# Swaps at a nanobody interface: questions and answers

The target is SCP domain-containing protein from *Ancylostoma ceylanicum*.

Target sequence: MDGTVGHGRGQTIDSILFVCVGTLLAEEQNCRNSRITPELKRQIVEYHLQRREVHPIEWDCKLEKEAQRSLNGKKVDEKRGINTFKYDKKQYKEHKDIVNFILGQWWSEGKQTNLNMRNANNKKFGCSVKNGKFFHFTCVYEM

Starting nanobody, numbered sequentially along the chain: EVQLVESGGGLVQAGGSLRLSCVASGIAVSQLFIAWYRQPPGNERDWVATIVSGIIRYADSVKGRFTVSRDNAKNTLYLQMNSLEPEDTATYYCWDLMTHIWGQGTLVTVSS

Predicted structure:
Amino acid sequence: MDGTVGHGRGQTIDSILFVCVGTLLAEEQNCRNSRITPELKRQIVEYHLQRREVHPIEWDCKLEKEAQRSLNGKKVDEKRGINTFKYDKKQYKEHKDIVNFILGQWWSEGKQTNLNMRNANNKKFGCSVKNGKFFHFTCVYEM
Amino acid sequence: EVQLVESGGGLVQAGGSLRLSCVASGIAVSQLFIAWYRQPPGNERDWVATIVSGIIRYADSVKGRFTVSRDNAKNTLYLQMNSLEPEDTATYYCWDLMTHIWGQGTLVTVSS
């Protein structure tokens, strides 16, 4: 756990107000301008947490933004671990099923992609998507 | 609003046991991805255990001594701590891994 519980559990009334309502809570927990729904983010985080045998990895909005920028053709910090996959929407149509498939490919089939997901030095990560002719899914890990 | 409240800390002799509670409100505890962390005096927080969708993981330093359990009817997560050692002295927190919400903490002091 990083010591920055700064998401909104600070000691101010404003932080408490932002987490009071279930639907609003879900939207306020999500990063600004996210292409990832709260449900998809939960699925991605759950996948990592269930399989890691070390401390939990936590979602980070800066890393999500880096993943989003990467999908738009921008360069990612060279110190990052990057998992990326362009999925041809042939077998699966629903984003949840496509993401589950891609995570499985990274975990089971790829050496470097598996390492990025399980490495004890990675405490934070973030992912984004670009949905077009292909479903392009990218996760960025703080190496 | 999701809130987590820890309790059950106190002073215990080495070799003793304590059970910590983390009471959730605003959401069913079964829907949360929760970690226990501890902060020893003057040190950074260390991971202790997680529970995610029924899968429980422990840090090596507590395996075999600490057990996580959940009571959905009371909306409460427990940390059962056995065979306590002075090195277990810390403020213990439960932490929601999705919202980054954590409680106020409960102090555990293990004396020699």
């Amino acid at each position: 756990m990083d010591g920055t519980v700064g998401h909104g559990r600070g000691q101010t009334i404003d932080s408490i107000l932002f987490v009071c309502v279930g639907t609003l809570l879900a939207e306020e927990q999500n990063c600004r301008n996210s292409r990832i729904t709260p449900e998809l983010k939960r699925q991605i985080v759950e996948y990592h947490l269930q399989r890691r045998e070390v401390h939990p990895i936590e979602w980070d909005c800066k890393l999500e933004k880096e993943a989003q920028r990467s999908l738009n053709g921008k360069k990612v910090d060279e110190k990052r671990g990057i998992n990326t996959f362009k999925y041809d929407k042939k077998q699966y149509k629903e984003h949840k099923d496509i993401v589950n498939f891609i995570l499985g490919q990274w975990w089971s089939e790829g050496k470097q992609t598996n390492l990025n997901m399980r490495n004890a030095n990675n405490k934070k990560f973030g992912c984004s998507v670009k949905n077009g002719k292909f479903f392009h899914f990218t996760c960025v890990y703080e190496m | 609003e999701v809130q987590l409240v820890e309790s059950g800390g106190g002073l215990v002799q080495a070799g003793g046991s304590l059970r910590l509670s983390c009471v959730a409100s605003g959401i069913a505890v079964s829907q949360l991805f929760i970690a226990w962390y501890r902060q020893p005096p003057g040190n950074e927080r260390d991971w202790v255990a997680t529970i995610v969708s029924g899968i429980i993981r422990y840090a090596d330093s507590v395996k075999g001594r600490f057990t996580v359990s959940r009571d959905n009817a009371k909306n409460t997560l427990y940390l059962q701590m056995n065979s306590l050692e002075p090195e277990d002295t810390a403020t213990y927190y439960c932490w929601d891994l999705m919202t980054h919400i954590w409680g106020q903490g409960t102090l555990v002091t293990v004396s020699s």

Every structure here is computed, and every effect is read from how a structure prediction model rates the interface, not from a laboratory measurement.

## F33L

The starting nanobody serves as the first reference, the design into which swaps are made. In this round, F33 in its CDR1 becomes leucine. Is the predicted effect on affinity positive, negative, or null?

Null. F33 lies against the target's R42, V45, E46 and L49, and L33 still covers all of these except V45. The pose shifts: the binder's S53 gains a hydrogen bond to Q50, while W95 loses one to E58. Leucine is smaller than phenylalanine but also nonpolar, which may be why little changes. The reference keeps F33.

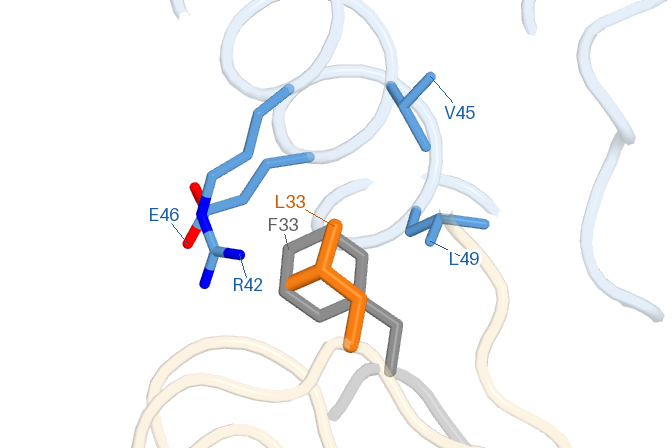
The F33L swap, with the old side chain in gray, the new one in orange and the target's R42, V45, E46 and L49 in blue. The close-ups each come from a single predicted structure, whose polar contacts are dashed; a bond that most other predictions lack is treated as absent in the text.

## F33R + V52I + L97F

Three binder positions change together: F33 in CDR1, V52 in CDR2 and L97 in CDR3. How does the combination change affinity for the target?

It probably lowers it, and by a large margin. In the reference, F33 covers R42, V45, E46 and L49, V52 touches L49, and L97 rests on L49, P56 and E58. With the swaps in place, the model finds no placement it trusts. R33 would bring a positive charge close to the target's R42, a plausible source of trouble, but three swaps share this result and none can be singled out. The reference is unchanged.

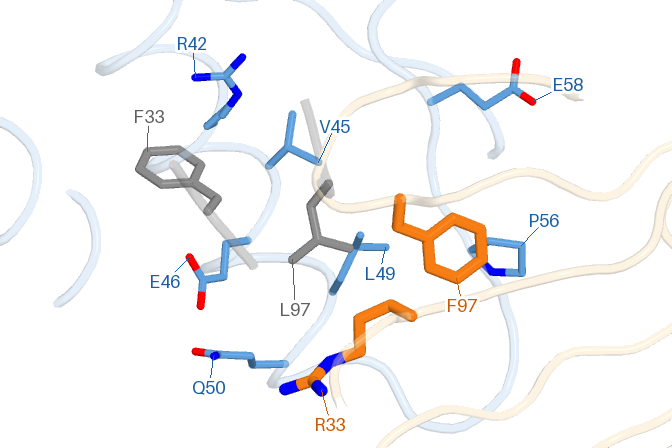
The F33R and L97F swaps, shown with target residues R42, V45, E46, L49, Q50, P56 and E58.

## R57K

R57, in CDR2, becomes lysine, so one positive side chain replaces another. Describe the change in predicted affinity.

Predicted affinity rises. R57 hydrogen-bonds to the backbone of the target's Q50 and R52 and lies against E53. K57 keeps all of that and adds a salt bridge with E53. Elsewhere the binder's V52 picks up contact with E46, while W95 loses its hydrogen bond to E58. The new pairing of opposite charges is a likely contributor to the gain. K57 is carried forward in the new reference.

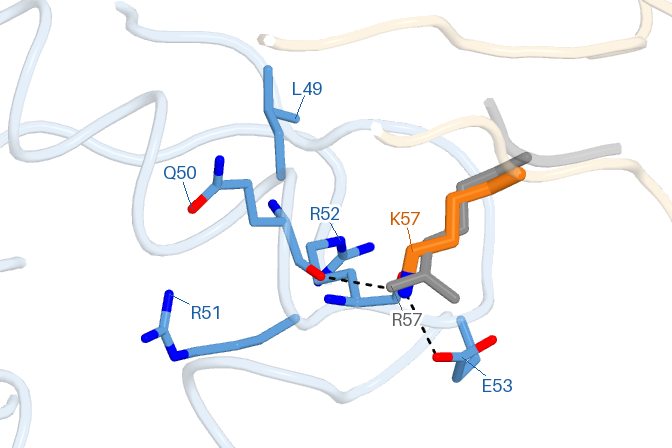
The R57K swap, shown with target residues L49, Q50, R51, R52 and E53.

## F33S + S53A + L97Y

Now F33 in CDR1, S53 in CDR2 and L97 in CDR3 all change. Might this variant be expected to bind the target more poorly?

Yes, much poorer binding is expected. The reference has F33 against R42, V45, E46 and L49, S53 hydrogen-bonded to E46, and L97 on L49 and P56. The variant yields no dependable pose, so its new contacts cannot be read. S33 is small and polar where a large aromatic ring had been, and A53 cannot make the side-chain hydrogen bond of serine. Either loss could matter, but the round does not separate them. The reference stands.

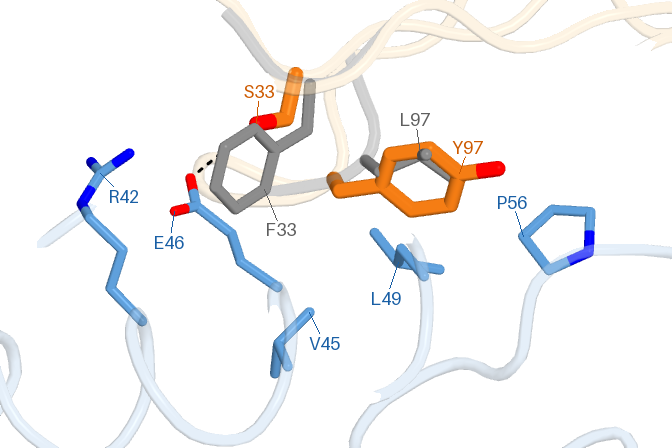
The F33S and L97Y swaps, shown with target residues R42, V45, E46, L49 and P56.

## T50D + S53W + T99S

This round changes T50 and S53 in CDR2 and T99 in CDR3. Label the variant as gain, loss, or neutral with respect to predicted binding.

Loss, and a large one. T50 only grazes P56, and T99 makes similarly slight contact with E28 and Q29. S53 has the most to lose, since it hydrogen-bonds to E46. No reliable pose emerges for the variant. Tryptophan is far bulkier than serine and may not fit at position 53, though the negative charge of D50 could also be at fault. None of the three swaps is kept.

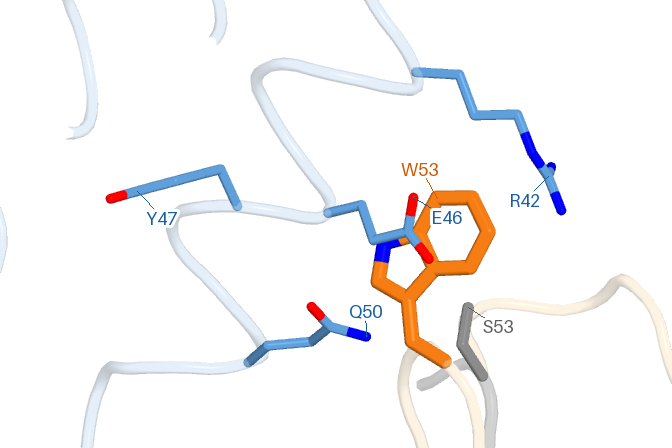
The S53W swap, with the variant laid onto the earlier design's pose, near target residues R42, E46, Y47 and Q50.

## F33Y

F33 in CDR1 becomes tyrosine, which adds a hydroxyl group to the same aromatic ring. What is the net effect on predicted binding when the reference is altered this way?

A large net loss. The pose shifts, and Y33 keeps contact with R42 and E46 and hydrogen-bonds to E46, but it no longer rests on V45 or L49. The polar hydroxyl probably suits this partly greasy spot poorly, and one added hydrogen bond does not make up for the lost nonpolar contact. F33 stays in the reference.

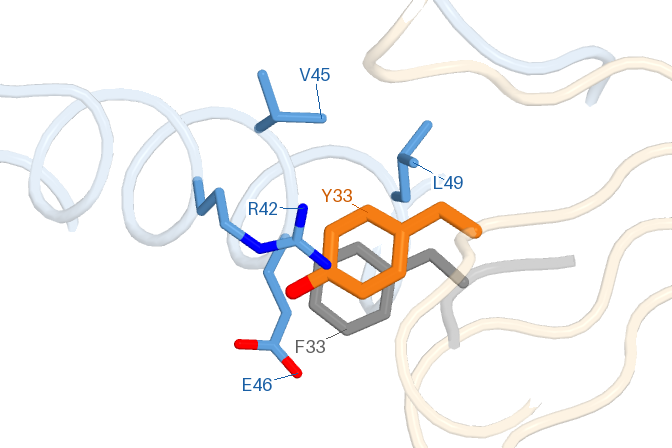
The F33Y swap, shown with target residues R42, V45, E46 and L49.

## L97Y

L97, in CDR3, becomes tyrosine, with nothing else altered. Is the predicted effect on affinity positive, negative, or null?

Null. L97 rests on L49 and P56. Y97 reaches further, touching V45, L49, P56, I57 and E58 and hydrogen-bonding to the backbone of I57 and W59. The pose shifts as well: V52 gains a hydrogen bond from its own backbone to Q50, but K57 loses its bond to the backbone of R52. More contacts do not bring a better prediction here, perhaps because gains and losses offset each other. L97 remains in the reference.

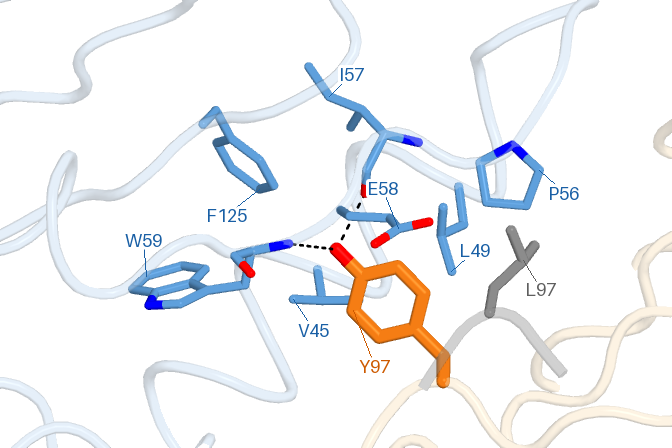
The L97Y swap, shown with target residues V45, L49, P56, I57, E58, W59 and F125.

## W95N + M98H + H100R

Three CDR3 residues change at once: W95, M98 and H100. How does this change affinity for the target?

It probably lowers it greatly. W95 lies against E58, M98 covers K41, R42 and V45, and H100 makes only light contact with E58 and W59. The variant has no pose the model is sure of. Replacing W95 and M98 with more polar side chains removes two large nonpolar groups, which may well cost binding, but the share of each swap is unknown. The reference carries on as before.

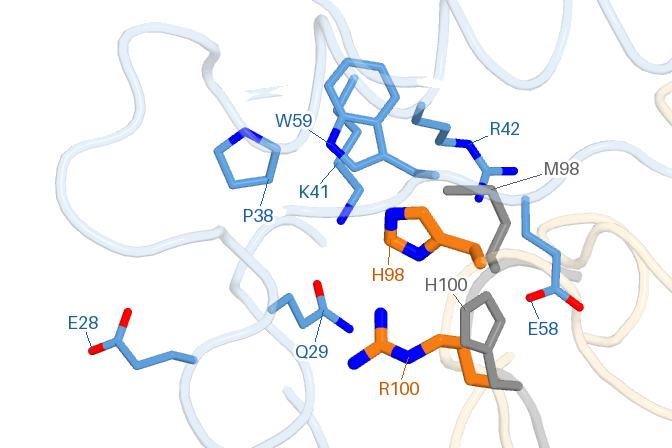
The M98H and H100R swaps, shown with target residues E28, Q29, P38, K41, R42, E58 and W59.

## L97R

L97 in CDR3 is swapped alone, this time for arginine. Describe the change in predicted affinity.

Predicted affinity falls steeply. L97 sits on the target's L49 and P56, both nonpolar. With R97, the model no longer settles on a trustworthy pose. Since the uncharged Y97 is tolerated despite its size, the positive charge is the likelier problem. The reference keeps its leucine.

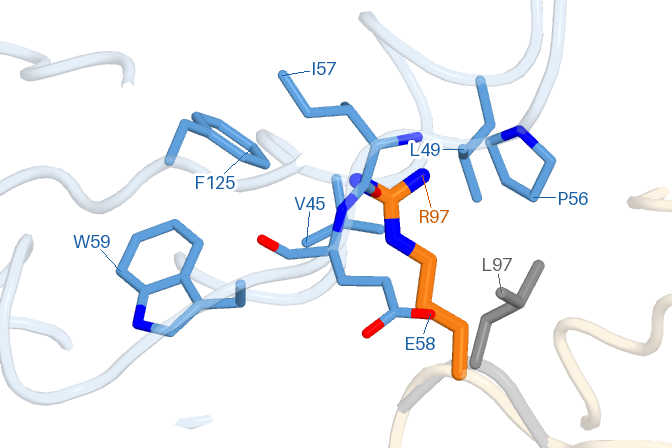
The L97R swap, with the variant laid onto the earlier design's pose, near target residues V45, L49, P56, I57, E58, W59 and F125.

## F33M + T50V + L97R

Here F33 in CDR1, T50 in CDR2 and L97 in CDR3 are replaced together. Might this variant be expected to bind the target more poorly?

Yes, far poorer binding is expected. F33 has its broad contact with R42, V45, E46 and L49 to lose, L97 its place on L49 and P56, and T50 only a light touch on P56. Again no confident arrangement appears. R97 is enough to explain the drop, since it does similar harm alone, so the round says little about M33 or V50. All three swaps are dropped.

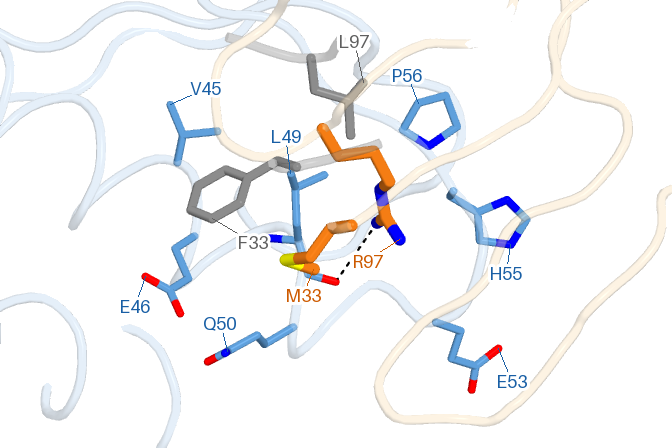
The F33M and L97R swaps, shown with target residues V45, E46, L49, Q50, E53, H55 and P56.

## F33S + S53P + H100Q

F33 in CDR1, S53 in CDR2 and H100 in CDR3 change together. Label the variant as gain, loss, or neutral with respect to predicted binding.

Loss, again a large one. In a shifted pose, S33 swaps F33's wide contact for a hydrogen bond to E46. P53 gives up S53's hydrogen bond to E46 and only skims E46 and Q50, and V52 also loses its contact with E46. Q100 does better than H100, lying against E58 and hydrogen-bonding to the backbone of W59. The lost nonpolar contact at 33 probably weighs heavily, though the swaps were not tested apart. The reference is retained.

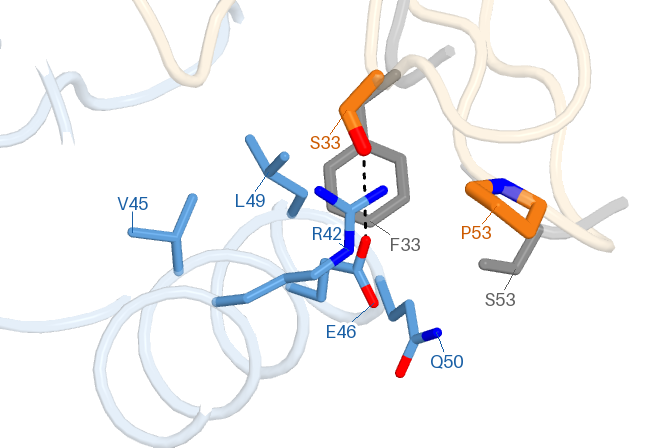
The F33S and S53P swaps, shown with target residues R42, V45, E46, L49 and Q50.

## Q31T + V52I + M98D

This round alters Q31 in CDR1, V52 in CDR2 and M98 in CDR3. What is the net effect on predicted binding?

A large net loss. Q31 hydrogen-bonds to R42 through its own backbone, V52 touches E46 and L49, and M98 covers K41, R42 and V45. None of these contacts can be confirmed in the variant, whose pose is uncertain. Charge alone would favor D98 beside K41 and R42, so the contacts do not explain the result, and no single swap can be blamed. The reference is not replaced.

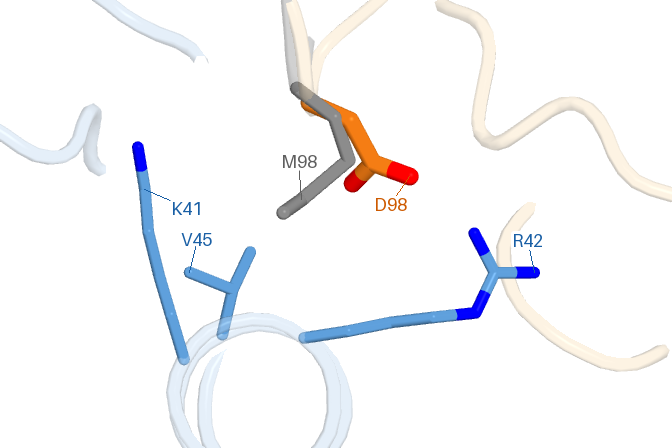
The M98D swap, with the variant laid onto the earlier design's pose, near target residues K41, R42 and V45.

## T50Y + S53K + L97I

T50 and S53 in CDR2 and L97 in CDR3 change together. Is the predicted effect on affinity positive, negative, or null?

Positive. T50 barely meets P56, whereas Y50 lies against L49 and P56 and hydrogen-bonds to the backbone of L49. K53 replaces S53's hydrogen bond to E46 with a salt bridge and closer packing. I97 keeps L97's contacts with L49 and P56. Opposite charges at K53 and E46 probably help, but the gain belongs to the trio until the swaps are separated. All three join K57 in the new reference.

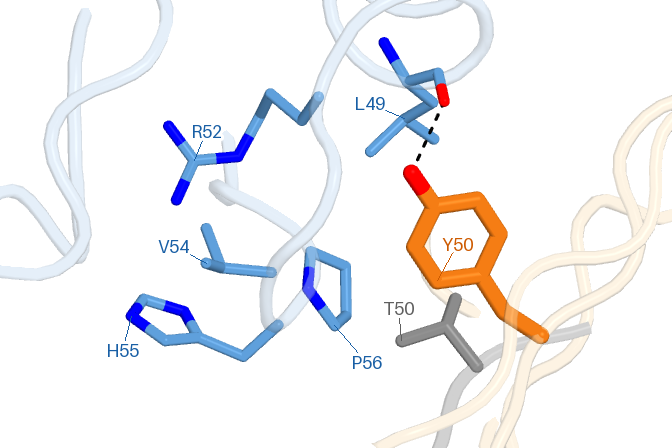
The T50Y swap, shown with target residues L49, R52, V54, H55 and P56.

## L32F

L32, in CDR1 beside F33, becomes phenylalanine. How does this change affinity for the target?

It probably lowers it. Neither L32 nor F32 makes steady contact with the target, and the one recorded difference is that the binder's H100 now lies against E58. These contacts do not explain the loss. L32 stays in the reference.

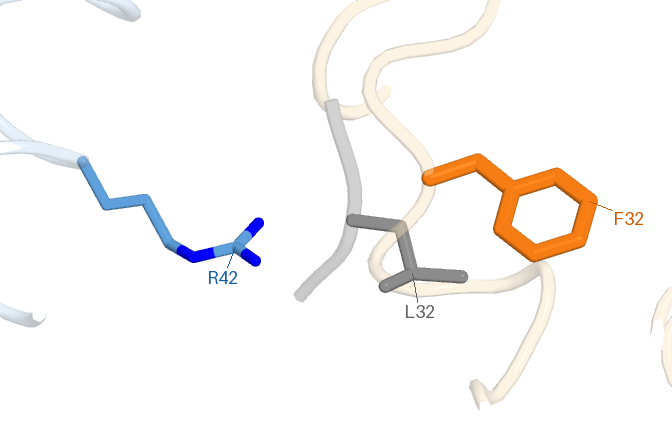
The L32F swap, shown with target residue R42.

## K53R

K53, in CDR2, becomes arginine, keeping the positive charge. Describe the change in predicted affinity.

Predicted affinity holds steady. R53 keeps both the packing and the salt bridge with E46, though it also sits near the target's like-charged R42. Elsewhere E1 gains contact with T23, and T99 with E27. The retained charge pairing probably accounts for the similar result. The reference keeps K53.

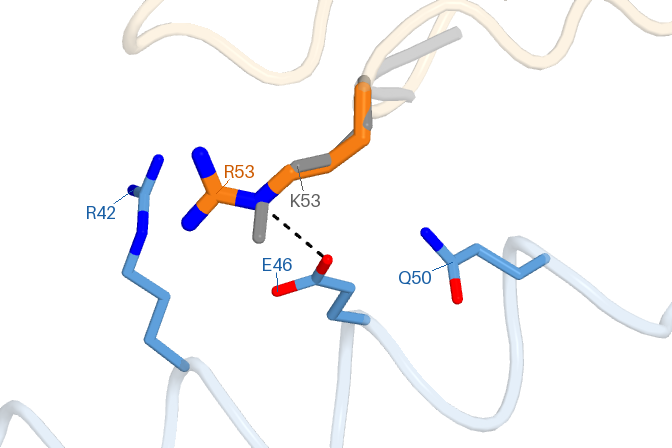
The K53R swap, with the old binder laid onto the new pose, near target residues R42, E46 and Q50.

## Y50T

Y50, in CDR2, goes back to threonine while the rest of the reference is kept. Might this variant be expected to bind the target more poorly?

No; binding should be similar. T50 gives up Y50's packing on L49 and P56 and its hydrogen bond to the backbone of L49, leaving a faint touch on P56. In the shifted pose, V52 gains packing and a backbone hydrogen bond to Q50, and K57 packs on E53 but loses its bond to the backbone of R52. These changes may offset each other. Y50 therefore has no clear claim to the earlier gain, though it stays in the reference.

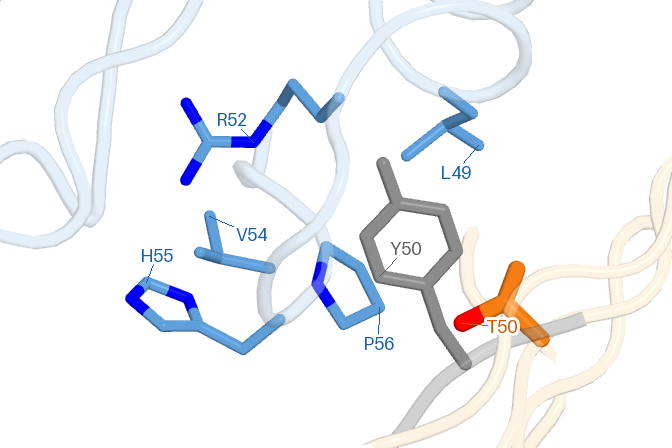
The Y50T swap, shown with target residues L49, R52, V54, H55 and P56.

## The final design

The last reference is the best design overall. It carries R57K + T50Y + S53K + L97I, and its predicted improvement over the starting nanobody is large.

Final nanobody: EVQLVESGGGLVQAGGSLRLSCVASGIAVSQLFIAWYRQPPGNERDWVAYIVKGIIKYADSVKGRFTVSRDNAKNTLYLQMNSLEPEDTATYYCWDIMTHIWGQGTLVTVSS

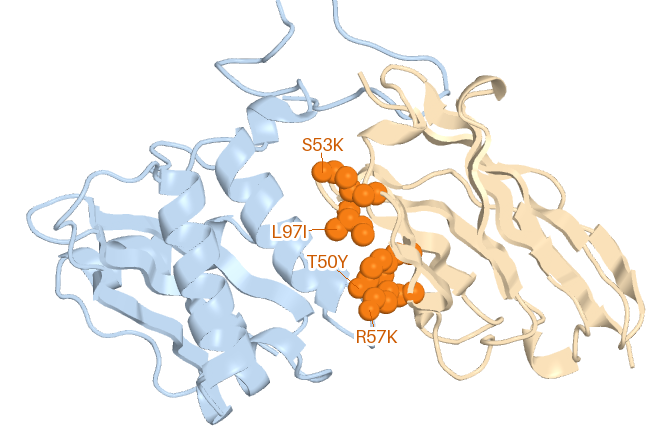
The whole final complex, with the target in pale blue, the binder in pale orange and the side chains that differ from the start as orange spheres.

## What this target wants from a binder

The predictions favor a nonpolar side chain at position 33, over the target's R42, V45, E46 and L49. Phenylalanine and leucine rate alike, while tyrosine alone is far worse. Serine, arginine and methionine appear only in failed combinations, so their own effects stay open.

Position 97, facing L49 and P56, favors an uncharged side chain. Leucine and tyrosine rate alike, isoleucine belongs to a successful trio, and arginine is the swap to avoid.

The target's acidic residues reward positive charge in CDR2. Lysine at 57 pairs with E53 and is the one single swap with a predicted gain. At 53, lysine or arginine can pair with E46, though lysine's benefit over serine was never isolated.

Position 50 looks tolerant, with tyrosine and threonine about equal. Position 32 is best left as leucine, for reasons the contacts do not show. Q31, V52, W95 and M98 all touch the target in the final model, and changing them failed only in groups, so keeping them is a cautious choice, not a proven need.